# Nanobody variants against an Acetobacterium DUF960 family protein

The starting design was a nanobody (VHH) with no reliably predicted position on its target, a DUF960 family protein from Acetobacterium. All structures and outcomes here came from comparing computed interfaces, and none was measured.

Target sequence: MPFNNPCYMTRGFQAEIPIETQQMIFTLMNKAKQTLPAMDYLQVFKLAKVSSNGSYLQRLTHTQEIPPFEETVFLVLPEDQIITTKIFVIDDGDHHTFLLASEY

Starting nanobody: QVQLVESGGGMVQPGGSLRLSCAASGFTFRKGGMHWVRRAPGKGPEWVSTIAPKRGGTYYADSVKGRFTISRDNAKNTLYLQMNSLKPEDTALYYCAKRDYDKDDDDGGFDYWGQGTQVTVSS

In silico complex, binder last:
Amino acid sequence: MPFNNPCYMTRGFQAEIPIETQQMIFTLMNKAKQTLPAMDYLQVFKLAKVSSNGSYLQRLTHTQEIPPFEETVFLVLPEDQIITTKIFVIDDGDHHTFLLASEY
Amino acid sequence: QVQLVESGGGMVQPGGSLRLSCAASGFTFRKGGMHWVRRAPGKGPEWVSTIAPKRGGTYYADSVKGRFTISRDNAKNTLYLQMNSLKPEDTALYYCAKRDYDKDDDDGGFDYWGQGTQVTVSS
């Protein structure tokens, strides 16, 4: 099972992802480690702003390709903290890193 | 331009071994995960194996686990598949592949793959 080695975060991830959203990403990673039979070296988190009854929610979708898995959660956040971006968590054997996809 | 060129296929008897190679160019090889996919006659693509970037882990389909070994040489931009204890059901066209994470596509990556190399296991 990957993601048991030292963990790092990039400056971009730390600076651009609100702390509540970071905490949910960590929660989803831990849930996946406990419940999935296998984890891909690459975990993808897609963040999107979605409208709901005249306001907005943060949609957060966690996926991996091999084996296929997808889980979506919604967060109620202040509108200025709702973002659209893609995050990677990558295990390269020596460590794993949370980073913006744009940093890859 | 991403280019992937497979080689090393051939005919072999059951129980034999082959080593496939995939020469890669047009992208930063060591930063990307690499995959082997095979297609048997009359069947769709079947995922075989994955190797993570750099020194990351290896992953195998249950049908090949213990018999096949994926590896990479990041200095030579080359992916390998060592196939041991080959069976007739391993007969297929074998492709190396990569995910495409450079596009603005929210539905996941596209795979690039080469022309394939034929492996035939028969007595």

Residues are numbered sequentially along each chain, without an antibody numbering scheme. Each candidate was made by editing the template, meaning the best nanobody so far, and was ranked against it.

## Candidate 1: Gly57 to Gln

Editing Gly57 to Gln in CDR2 moved predicted binding downward. Glutamine added a polar side chain and reduced backbone freedom, but neither version docked reliably, so contacts could not explain the loss. The starting design remained the template.

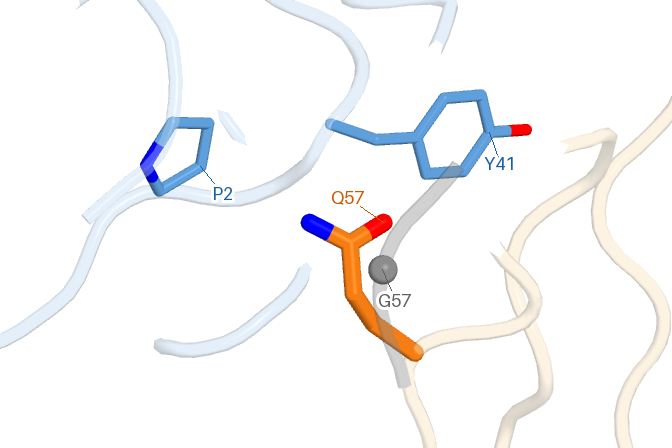
Gly57 to Gln, with the old residue in gray, the new side chain in orange and target Pro2 and Tyr41 in blue. Here and below, any dashes link polar atoms that lie close in one sampled model; some don't hold up in repeat predictions, and the text doesn't count them.

## Candidate 2: Gly32 to Ile, Gly33 to Gln and Gly108 to Gln

Changing Gly32 to Ile and Gly33 to Gln in CDR1, with Gly108 to Gln in CDR3, hurt predicted binding. All three added bulk to the loops. Placement remained uncertain, and no single edit could be blamed.

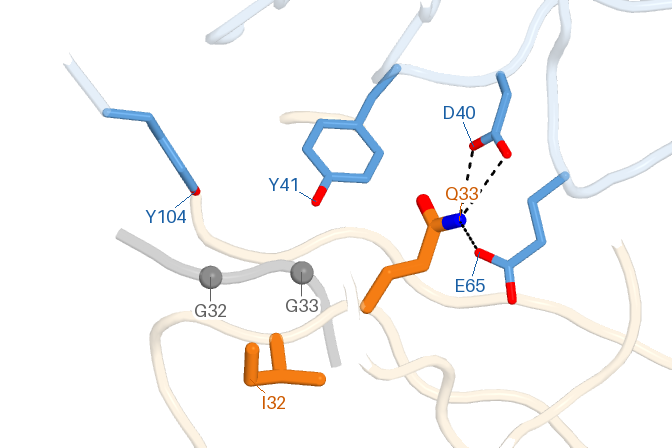
Gly33 to Gln and Gly32 to Ile, with target Asp40, Tyr41, Glu65 and Tyr104.

## Candidate 3: Arg99 to Tyr

Arg99 to Tyr in CDR3 was expected to weaken binding. A flexible, positive side chain gave way to a neutral aromatic one, with no trustworthy contacts to compare before or after.

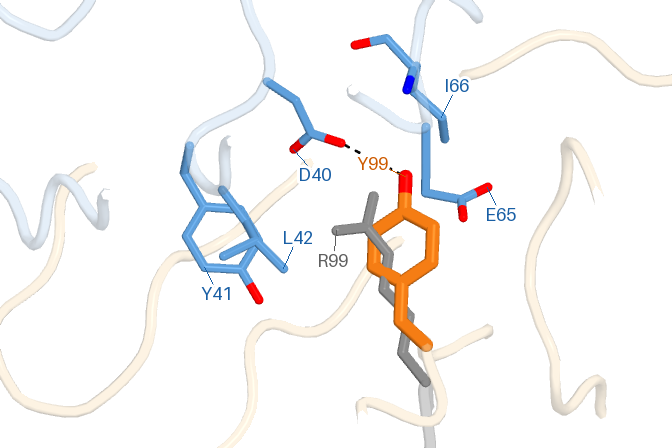
Arg99 to Tyr, with target Asp40, Tyr41, Leu42, Glu65 and Ile66.

## Candidate 4: Thr50 to Val, Lys54 to Tyr and Asp111 to Ala

With Thr50 to Val and Lys54 to Tyr in CDR2 and Asp111 to Ala in CDR3, the nanobody was predicted to bind less avidly than the template. The edits removed two charges and threonine's hydroxyl. Their effects could not be separated, and the complex stayed ill defined.

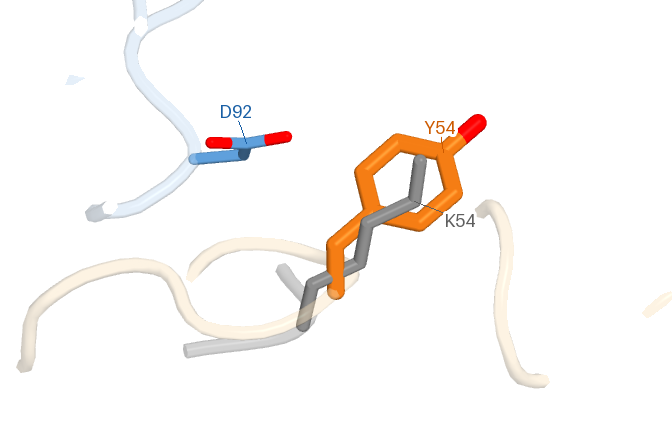
Lys54 to Tyr, with target Asp92.

## Candidate 5: Pro53 to Glu

For Pro53 to Glu in CDR2, the direction of predicted binding was downward. Losing proline's rigidity or gaining a negative charge might have mattered, but there was no dependable pose to support either reading.

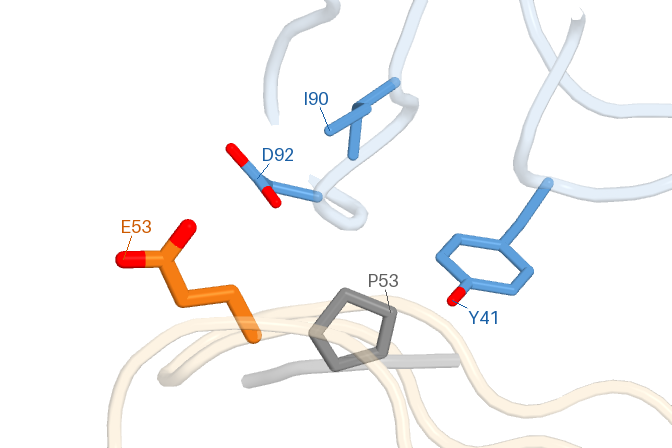
Pro53 to Glu, with target Tyr41, Ile90 and Asp92.

## Candidate 6: Arg99 to Ile

The Arg99 to Ile edit hurt computed binding. A branched hydrocarbon in place of the CDR3 charge left the docking unsettled and the cause unknown.

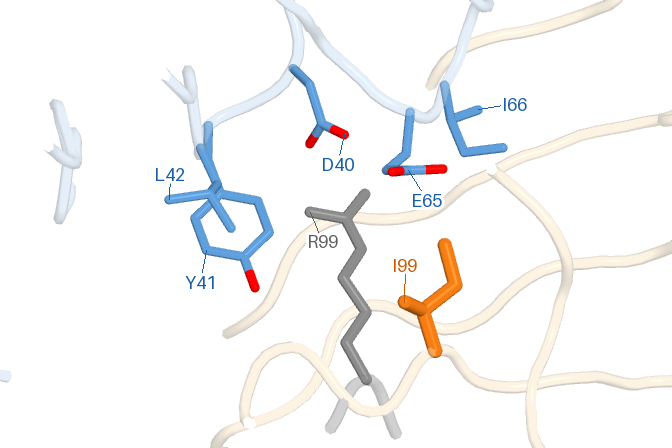
Arg99 to Ile, with target Asp40, Tyr41, Leu42, Glu65 and Ile66.

## Candidate 7: Gly33 to Trp

Gly33 to Trp was expected to weaken binding. Exchanging the smallest residue for the largest could have crowded CDR1, though neither model was certain enough to show this.

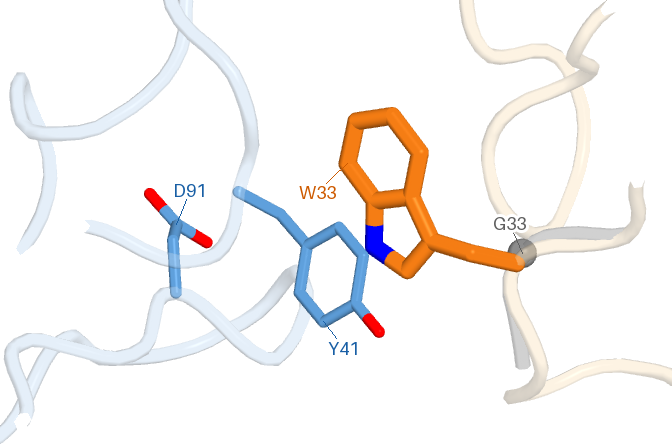
Gly33 to Trp, with the old binder laid onto the new pose and target Tyr41 and Asp91 drawn.

## Candidate 8: Tyr101 to Asn

The nanobody with Tyr101 to Asn in CDR3 was predicted to bind less avidly than the template. A small amide offers less packing surface than an aromatic ring, but no particular lost contact could be identified.

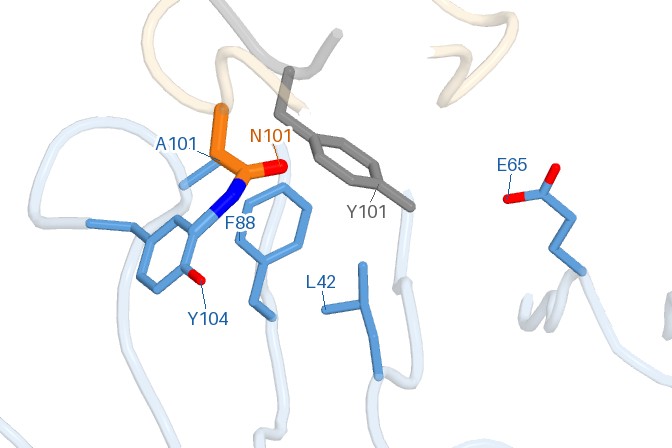
Tyr101 to Asn, with target Leu42, Glu65, Phe88, Ala101 and Tyr104.

## Candidate 9: Gly33 to Val

Gly33 to Val sent modelled binding downward. The pose was again unreliable, but losses with both valine and tryptophan suggested that this position needed glycine's small size or flexibility. The template was still the starting design.

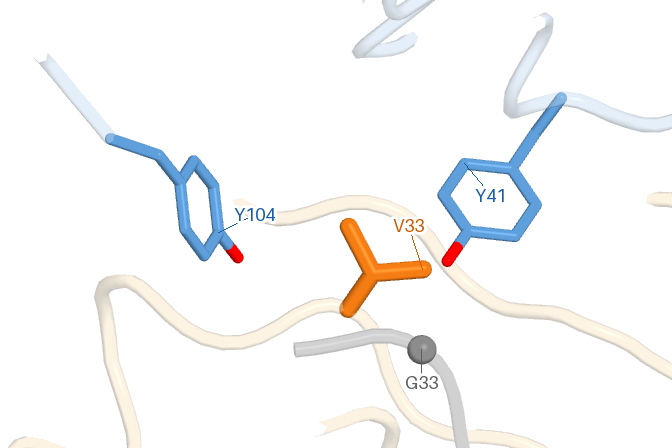
Gly33 to Val, with target Tyr41 and Tyr104.

## Candidate 10: Arg99 to Lys

The Arg99 to Lys edit helped predicted binding. The nanobody now took a credible position, with its Lys99 forming a salt bridge to target Glu65. Arginine is also positive, so charge alone could not explain the gain. Lysine's smaller end group perhaps fitted this version of the loop better. This candidate became the template.

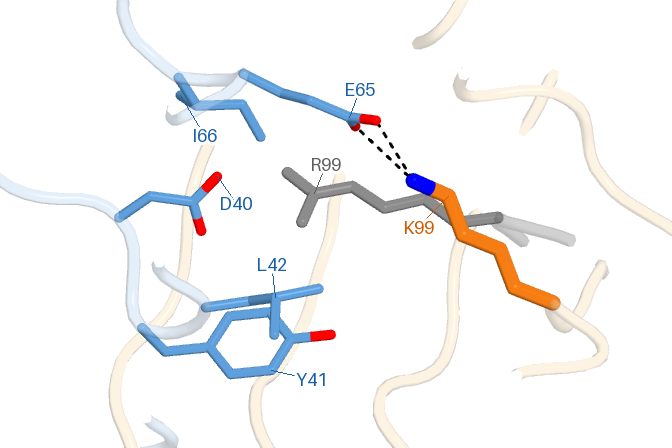
Arg99 to Lys, with target Asp40, Tyr41, Leu42, Glu65 and Ile66.

## Candidate 11: Gly33 to Trp

On the Lys99 template, Gly33 to Trp was expected to weaken binding greatly. Gly33 had just grazed target Tyr41 and Tyr104, and with tryptophan the defined pose disappeared. A glycine with little contact can look like an empty space to fill, but this one probably allowed the loop to approach the target.

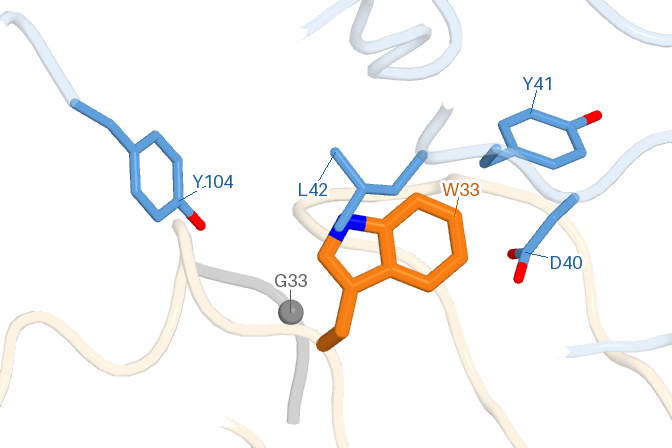
Gly33 to Trp, with target Asp40, Tyr41, Leu42 and Tyr104.

## Candidate 12: Gly56 to Thr

With Gly56 to Thr in CDR2, the nanobody was predicted to bind far less avidly than the template. The backbone of Gly56 had hydrogen-bonded to the backbone of target Asp92, whereas the variant could not be placed reliably. Threonine branches close to the main chain and may have disfavored the loop shape that this bond required.

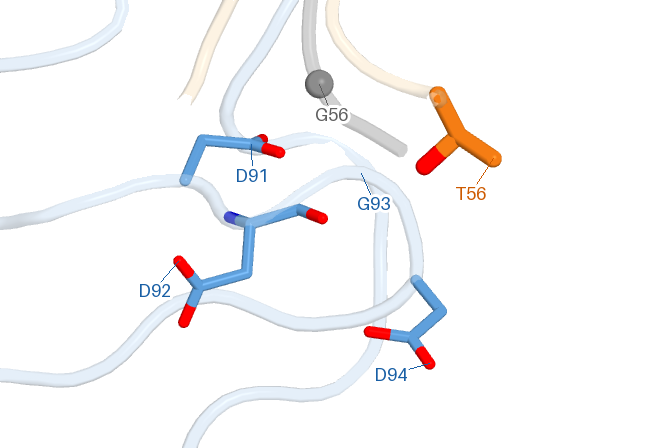
Gly56 to Thr, with target Asp91, Asp92, Gly93 and Asp94.

## Candidate 13: Gly33 to Ala, Pro53 to Gly and Gly108 to Asp

Together, Gly33 to Ala, Pro53 to Gly and Gly108 to Asp drove predicted binding sharply downward. In the template, Pro53 rested against target Tyr41 and Asp92, Gly33 brushed target Tyr41 and Tyr104, and Gly108 skimmed target Glu65. No convincing pose survived. Lost proline packing, crowding at position 33 and repulsion between acids were all plausible causes.

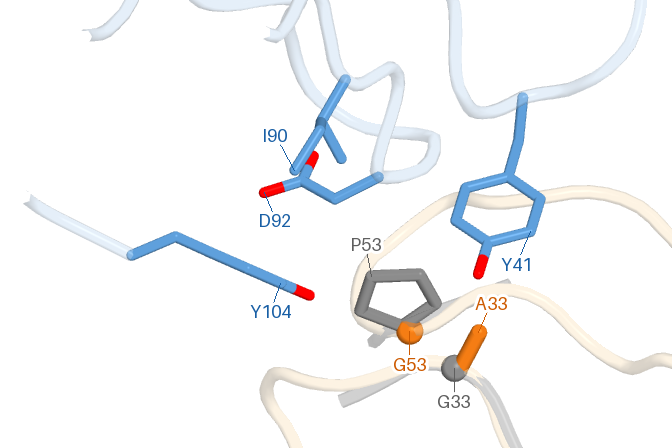
Pro53 to Gly and Gly33 to Ala, with the variant laid onto the earlier design's pose and target Tyr41, Ile90, Asp92 and Tyr104 drawn.

## Candidate 14: Lys54 to Arg, Lys99 to Tyr and Lys103 to Ile

Combining Lys54 to Arg, Lys99 to Tyr and Lys103 to Ile hurt computed binding badly. Lys54 had packed against target Asp92 and formed a salt bridge with it, Lys99 had paired with target Glu65, and the backbone of CDR3's Lys103 had hydrogen-bonded to target Lys86. Docking became uncertain, perhaps because several anchors were disturbed at once. Candidate 10 remained the template.

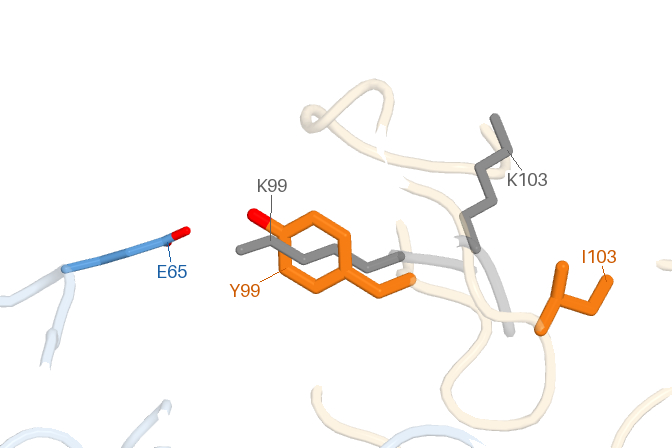
Lys99 to Tyr and Lys103 to Ile, with the variant laid onto the earlier design's pose and target Glu65 drawn.

## Candidate 15: Gly32 to His

Gly32 to His in CDR1 was expected to improve binding. Glycine had scarcely reached target Tyr104, while histidine packed against it, so the added ring surface probably accounted for the gain. Unlike its neighbor Gly33, this glycine appeared to have room beside it. The edit joined Lys99 in the template.

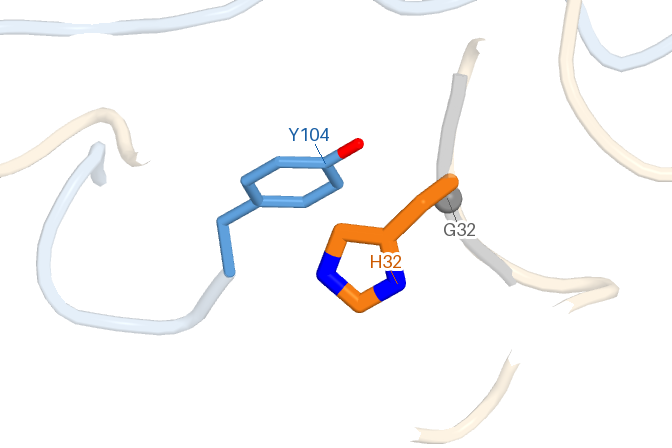
Gly32 to His, with target Tyr104.

## Candidate 16: Lys99 to Tyr, Gly108 to Pro and Asp111 to Lys

The nanobody with Lys99 to Tyr, Gly108 to Pro and Asp111 to Lys, all in CDR3, was predicted to bind more avidly than the template. Lys99 had packed against target Glu65 and paired with its charge. Tyr99 gave up that salt bridge but hydrogen-bonded to target Asp40 and lay against Asp40, Tyr41, Leu42 and Glu65. Pro108, like the glycine before it, only brushed target Glu65, and neither residue at 111 held a lasting target contact. Elsewhere, binder Thr50 and Tyr59 lost their packing against target Ile66.

Broader packing may have outweighed these losses, but tyrosine could not take sole credit, having also appeared in the poorer candidates 3 and 14. Any benefit probably depended on its surroundings, such as His32 or a loop stiffened by proline. All three edits were kept.

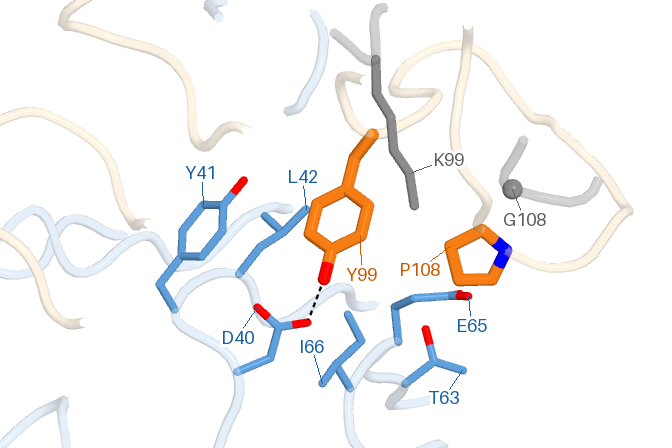
Lys99 to Tyr and Gly108 to Pro, with target Asp40, Tyr41, Leu42, Thr63, Glu65 and Ile66.

## The final design: Gly32 to His, Arg99 to Tyr, Gly108 to Pro and Asp111 to Lys

Candidate 16 was the best overall and ranked far above the start in predicted binding, although its interface was modelled with only moderate confidence.

Final nanobody: QVQLVESGGGMVQPGGSLRLSCAASGFTFRKHGMHWVRRAPGKGPEWVSTIAPKRGGTYYADSVKGRFTISRDNAKNTLYLQMNSLKPEDTALYYCAKYDYDKDDDDPGFKYWGQGTQVTVSS

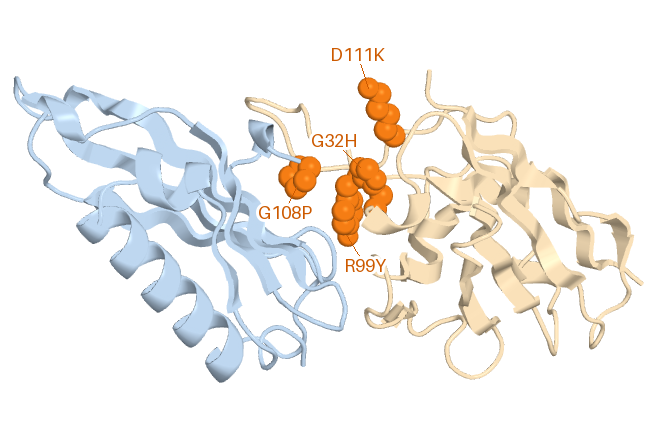
The whole final complex, with the target pale blue, the binder pale orange and the side chains that differ from the start as orange spheres.

## What this target wants from a binder

The predictions favored rings and small residues against the target's aromatic and aliphatic side chains. Binder Thr50, Ala52, Pro53 and Tyr99 gathered around target Tyr41, and the Gly33 backbone hydrogen-bonded to it. Binder His32 and Tyr101 met target Tyr104, with Tyr101 also covering the target's strand residues Leu42 and Phe88. Binder Trp47, in the framework, and Phe110 lay against target Ile66.

The target's acidic loops were matched by positive charges and hydrogen bonds. Binder Lys54 and Arg55 formed salt bridges with target Asp92 and Asp94, respectively, while the Arg55 and Gly56 backbones bonded to that of Asp92. Binder Tyr99 bonded to target Asp40, and binder Tyr59 to the backbone of target Met39 and Tyr41. The binder's backbone at Lys31, Lys103 and Asp104 also reached target Tyr104, Lys86 and Lys46, respectively.

Overall, the predictions favored keeping glycine at binder positions 33 and 56, proline at 53 and tyrosine at 101, and placing histidine at 32. At 99 they favored lysine over arginine, and tyrosine only in the company of His32, Pro108 and Lys111. They argued against bulk at 33, threonine at 56 and, on the less certain evidence of poorly placed models, Glu53, Gln57, Ile99 and Asn101.